Binder mutations against a glyoxalase-like domain-containing protein

The target was a glyoxalase-like domain-containing protein from Actinomycetes.

Target sequence: MDVELEVVVLPVSDVDRAKQFYEGLGWREDADIVGGADFRIVQLTPPGSSCSISFGTGVTTMAPGSLQGLLLVTKDIEATRAEYVERGAPVSEVFHGPAGRFHPEDPSVRLPGPDPEGRSYQSHAVFSDPDGNGWVLQQITTRLPGR

Starting minibinder sequence: MSHEEQVEEVLERLRIQGETNIKAYILYFGASLFFANNKDPGKRARFLKFAQESAARFEEEARRQ

The two are predicted to dock like this:
Amino acid sequence: MDVELEVVVLPVSDVDRAKQFYEGLGWREDADIVGGADFRIVQLTPPGSSCSISFGTGVTTMAPGSLQGLLLVTKDIEATRAEYVERGAPVSEVFHGPAGRFHPEDPSVRLPGPDPEGRSYQSHAVFSDPDGNGWVLQQITTRLPGR
Amino acid sequence: MSHEEQVEEVLERLRIQGETNIKAYILYFGASLFFANNKDPGKRARFLKFAQESAARFEEEARRQ
């Protein structure tokens, strides 16, 4: 049975700040619905994604900034990183090496730059939103069988 | 109608409108989370009123199409 991940709820402390950050990356606004002081839901979708993020007031009990390991895929990580940096996101330098992917919190295990052989899956960058929710940007140019 | 019955009714109204309206669908999703996560009677009553008004607006929009 096929399923798709549809939406991930992100815990944020300042909804306007989070919206400005993600919308600033060029992500499409699907909704921003305010229901008084106790409710708000913002849904944004990355260009080309079927999965969206949602955040707001009254929509989660998770601690703000507590999500890690959210993954974005791009066919051109250097171009995507450069665009996101230009738009104000604090994206790390591009790095490679298996230890760097599995320990995104430790920059000392990263090998600088994209994968020298240009292999799919092997080049990464990381960034956090203003609350600390953590993202990994990964270059995938050719998908492995079963993906 | 009890509070719980009103919550169930408004969620069903939003669900139905969400079959053809993305904003109603997103509100249905958010409202489901709100009622699951918030037990304060005052907050629930205020939000229930907002949700009922929203459902009515979506229903009116659908009639005009």

Every structure and outcome here reflects how a prediction model saw the interface, and none was measured in a laboratory.

The first mutant, L33A in the binder's second helix, ranked lower than the starting design, which remained the running best. Alanine still touched target V59, as leucine had, but binder K23 lost target A31 and binder F29 lost target V7. A methyl group probably covered too little of the valine to hold the helix in the same position.

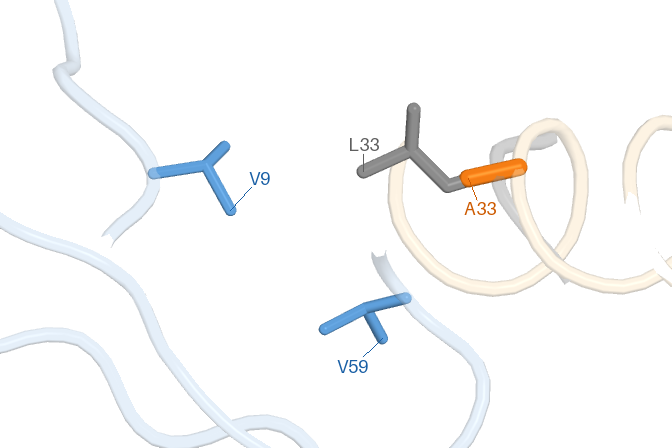
L33A near target V9 and V59, with the old side chain in gray, the new one in orange and target residues in blue. In every panel, a dashed line is a polar contact in that particular model; the text counts only contacts that most of the models share.

With F34S, one position along, predicted binding was far weaker, and phenylalanine was kept. Its ring had rested against target D38, F39 and G58. The mutant could not be placed reliably on the target, so the contacts of serine were unknown. A small polar group was presumably a poor substitute for that broad hydrophobic surface.

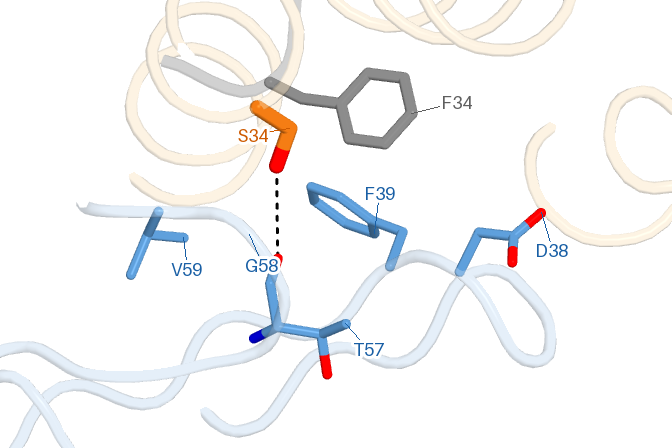
F34S with target D38, F39, T57, G58 and V59.

F29H, also in the second helix, outperformed the starting design in silico and became the running best. Phenylalanine had lain against the target's strand residues V7, V9 and I41, whereas histidine only grazed V7 and V9. Reduced contact does not itself explain a gain, though the site may have suited a smaller, more polar side chain.

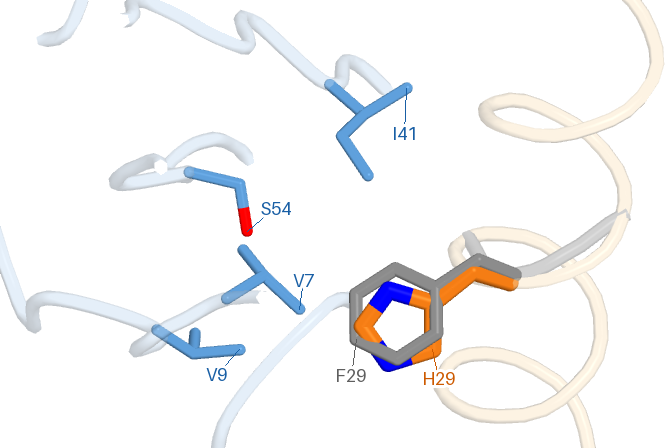
F29H beside target V7, V9, I41 and S54.

Changing that position again, with H29N, left the ranking about level, and histidine stayed. The light touch on target V7 and V9 disappeared, and asparagine found no lasting partner. This suggested that close hydrophobic packing at binder position 29 contributed little.

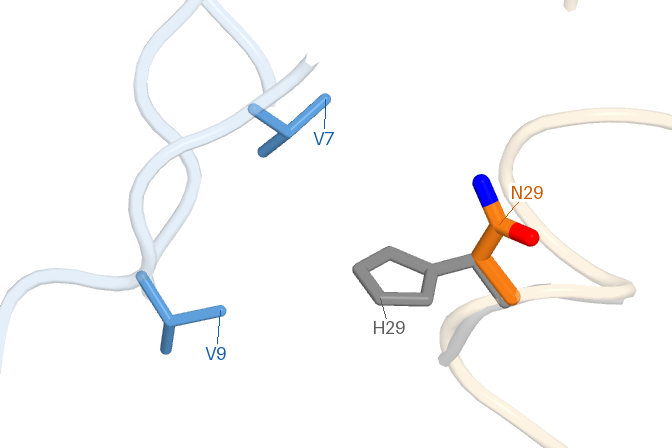
H29N beside target V7 and V9.

R46W, in the third helix, was predicted to be tolerated but brought no gain and was not kept. Arginine had formed a salt bridge with target D38, while tryptophan lay against target G35 and G36. Elsewhere, binder K43 gained a salt bridge to D38, and binder K23 lost a hydrogen bond to the backbone of target D30. The lysine may have compensated by taking over the charge pairing.

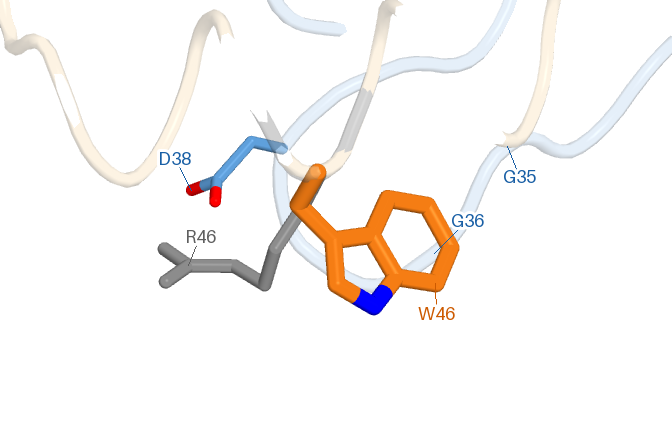
R46W with target G35, G36 and D38.

Predicted binding was stronger with Y25K in the second helix, and this mutation joined F29H in the running best. Tyrosine had only brushed E6, an acidic loop residue of the target, and lysine formed a salt bridge with it. A flexible side chain ending in a positive charge is a natural partner for a carboxylate, which probably accounted for the gain.

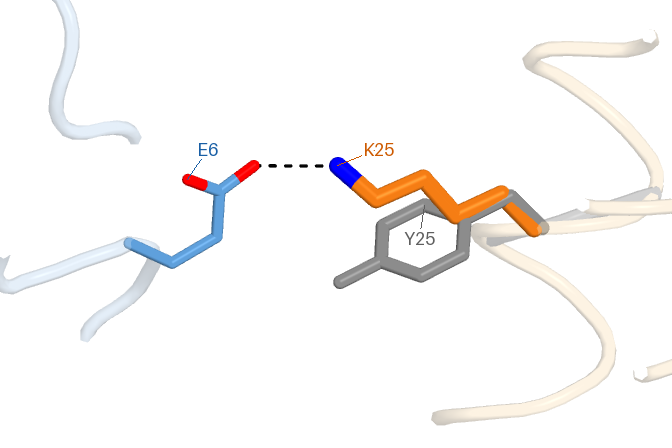
Y25K next to target E6.

The mutant R57K, in the third helix, ranked about even with the running best and was set aside. Neither arginine nor lysine made persistent contact with the target, and the exchange preserved the positive charge.

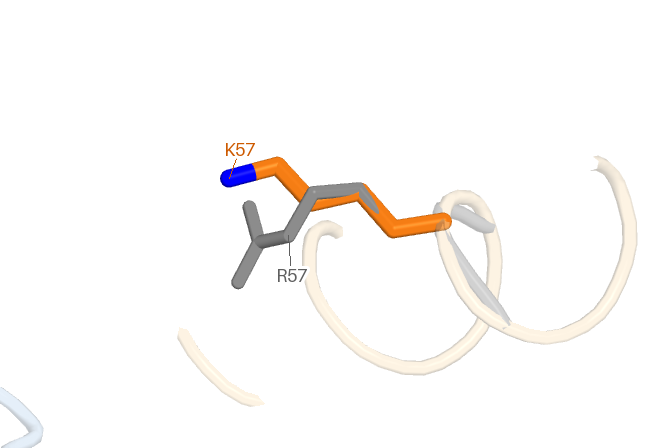
R57K, with no target residue near enough to be drawn.

A31W, in the binder's second helix, was predicted to be severely damaging and was rejected. Alanine had scarcely reached target F39, and tryptophan made fuller contact with it. Binder F47 also gained target G35, but binder K23 lost target A31, and binder F50 lost target I33 and V34. The bulky indole probably acted as a wedge, adding contact locally while lifting other side chains off the target's strand.

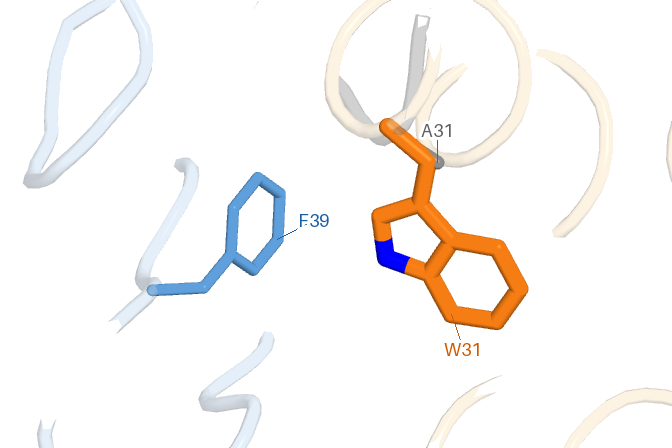
Binder mutation A31W next to target F39.

K43A, in the third helix, made little difference to predicted binding, so lysine stayed. Alanine touched target D38 just as lysine had. The charge at position 43 seemed dispensable, perhaps because binder R46 was still there to pair with the aspartate.

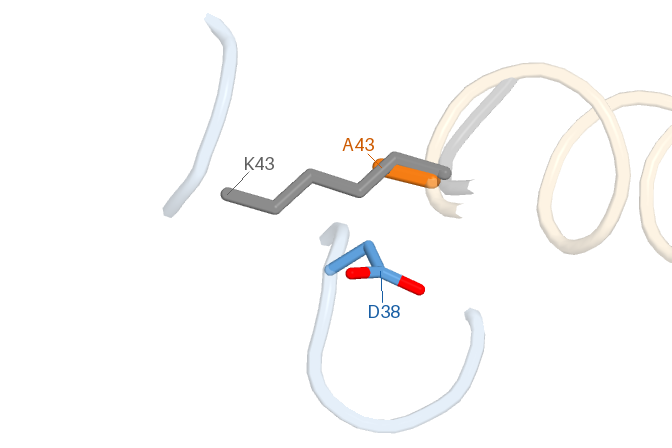
K43A next to target D38.

In the first helix, E12A was neutral in silico and was not carried forward. Neither glutamate nor alanine engaged the target consistently, which fitted a position outside the interface.

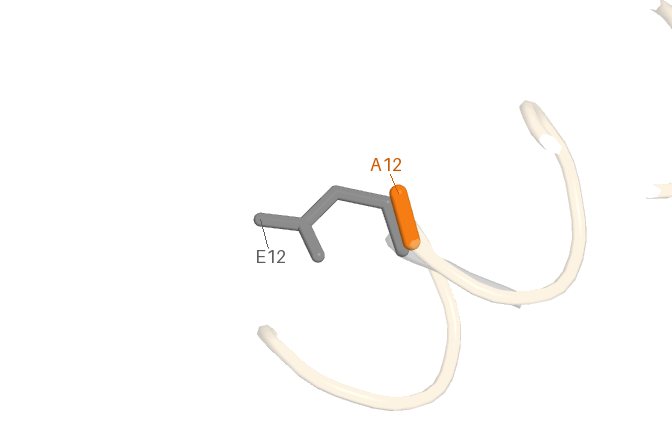
E12A, with no target residue close enough to appear.

L33T, back in the second helix, ranked far lower than the running best and was dropped. Threonine kept leucine's contact with target V59, but binder K23 lost target A31, and binder N38 lost its hydrogen bond to the backbone of target G58. Threonine is shorter, more polar and less suited to a helix, and any of these properties could have disturbed the fit against the target's loop.

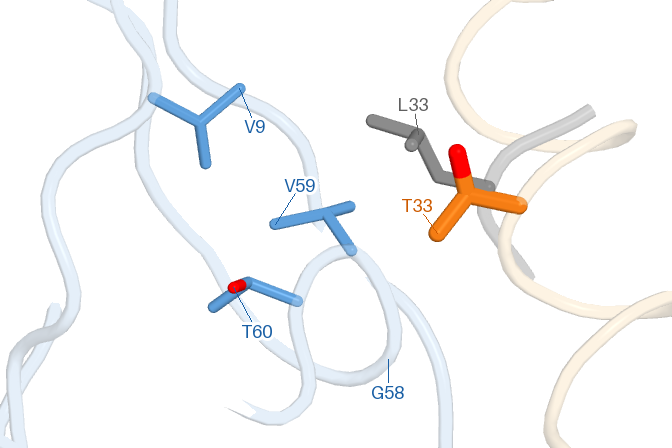
L33T with target V9, G58, V59 and T60.

L33F was also far inferior by the score, and leucine was retained. The ring extended beyond target V59 to G58 and T60. Meanwhile binder F34 lost target G58, binder N37 lost target T61, and the hydrogen bond from binder N38 to the G58 backbone disappeared. The larger residue apparently displaced its neighbors from the loop. Taken with alanine and threonine, this pointed to a need for leucine's particular size and shape, since every variant still touched V59.

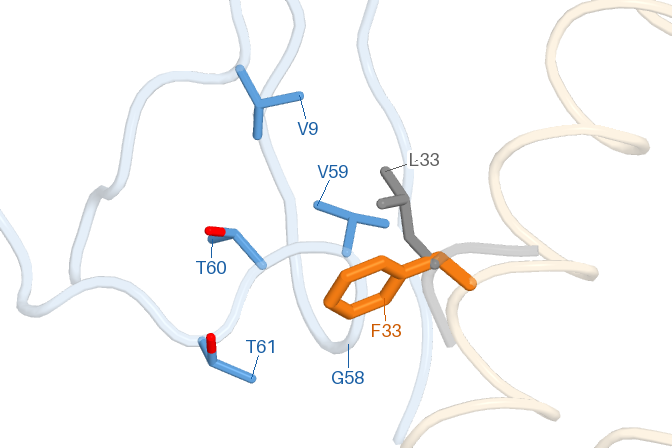
L33F with target V9, G58, V59, T60 and T61.

The neighboring mutation F34L underperformed in silico and was discarded. Leucine held on to target F39 but did not reach target D38 or G58 as the ring had. The penalty was milder than the earlier one for serine, suggesting that hydrophobic character supplied part of what this position needed and the ring's reach supplied more.

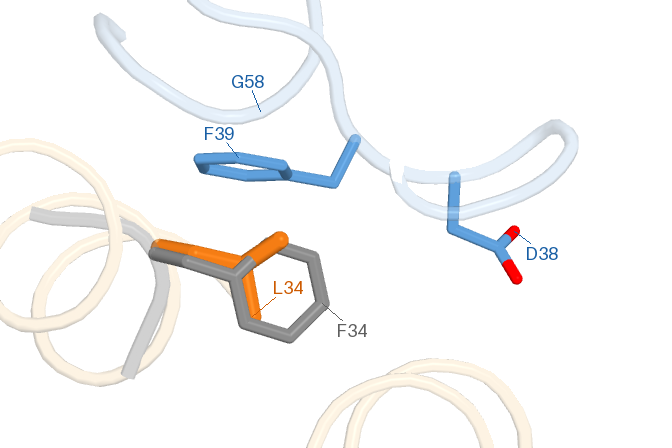
F34L with target D38, F39 and G58.

N37V, at the end of the second helix, was predicted to be tolerated without benefit, and asparagine stayed. Both side chains leaned on target T61, so that contact did not seem to depend on the amide group.

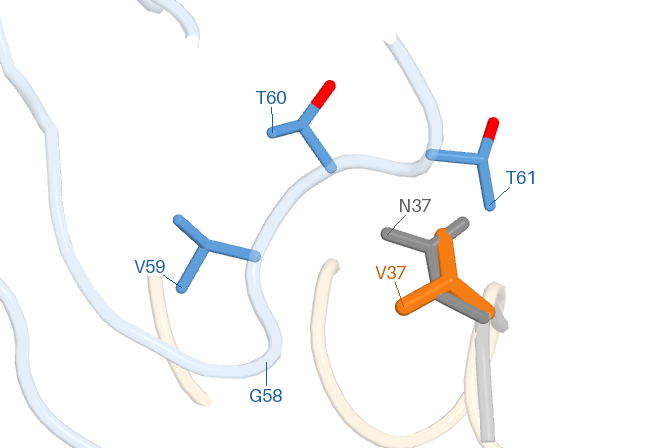
N37V with target G58, V59, T60 and T61.

Predicted binding became weaker with L27V in the second helix, which was not adopted. Leucine had spanned target I33 and F39, while valine reached only I33. Binder F50 shifted from target I33 to F39, and binder K23 picked up I33. These adjustments apparently did not make up for the shorter side chain's failure to bridge the hydrophobic patch.

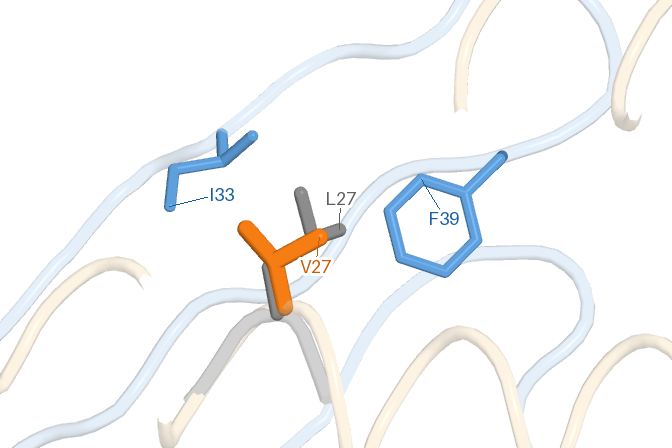
L27V beside target I33 and F39.

F47V, in the third helix, was predicted to be advantageous and entered the running best. Phenylalanine had touched target F39, and valine met both D38 and F39. Binder F50 gained contact with target F39 as well, while binder F34 lost target D38. Removing a large ring may have relieved crowding and let the helix settle more closely around F39.

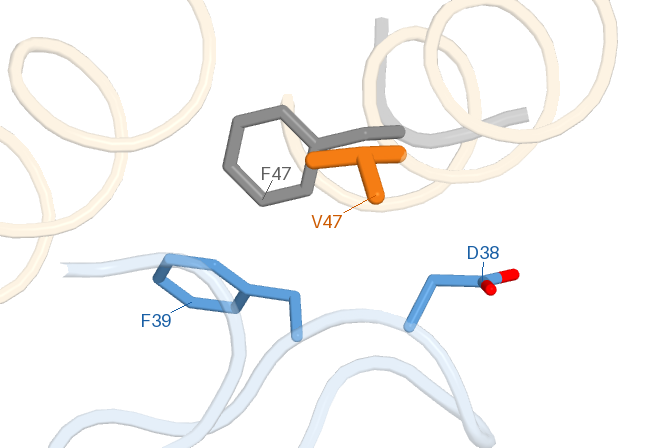
F47V beside target D38 and F39.

The best design overall was Y25K/F29H/F47V. It ranked far higher than the starting design, and its interface was predicted with confidence.

Final sequence: MSHEEQVEEVLERLRIQGETNIKAKILYHGASLFFANNKDPGKRARVLKFAQESAARFEEEARRQ

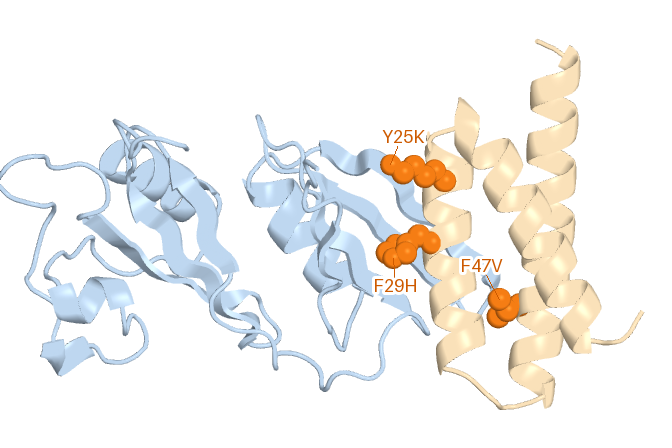
The whole final complex, with the target in pale blue, the binder in pale orange and the side chains of Y25K/F29H/F47V as orange spheres.

The predictions favored a binder whose second and third helices fitted hydrophobic side chains of well-matched size around target I33, F39 and V59. On the binder, this meant leucine at 27 to span target I33 and F39, leucine at 33 against target V59, and phenylalanine at 34 to reach target F39 and G58. Smaller residues did better at binder positions 31 and 47, where alanine and valine were preferred to aromatic rings. Binder I26 and F50 also made broad contact with the target's strands, binder K23 touched target A31, and binder N38 hydrogen-bonded to the backbone of target G58, but none of these was mutated, so their preferences remained untested.

Among the polar choices, the predictions favored lysine at binder position 25 to pair with target E6, and histidine at 29, with asparagine about as good. Binder R46 paired with target D38, although it accepted the single replacement tried, as did binder positions 12, 37, 43 and 57. The changes to avoid, according to the predictions, were shortening binder residues 27 or 34, placing a bulky ring at 31, and exchanging leucine at 33 for a smaller, polar or aromatic residue. At 31 and 33, a larger side chain gained contact for itself while its neighbors lost theirs, and predicted binding was much weaker.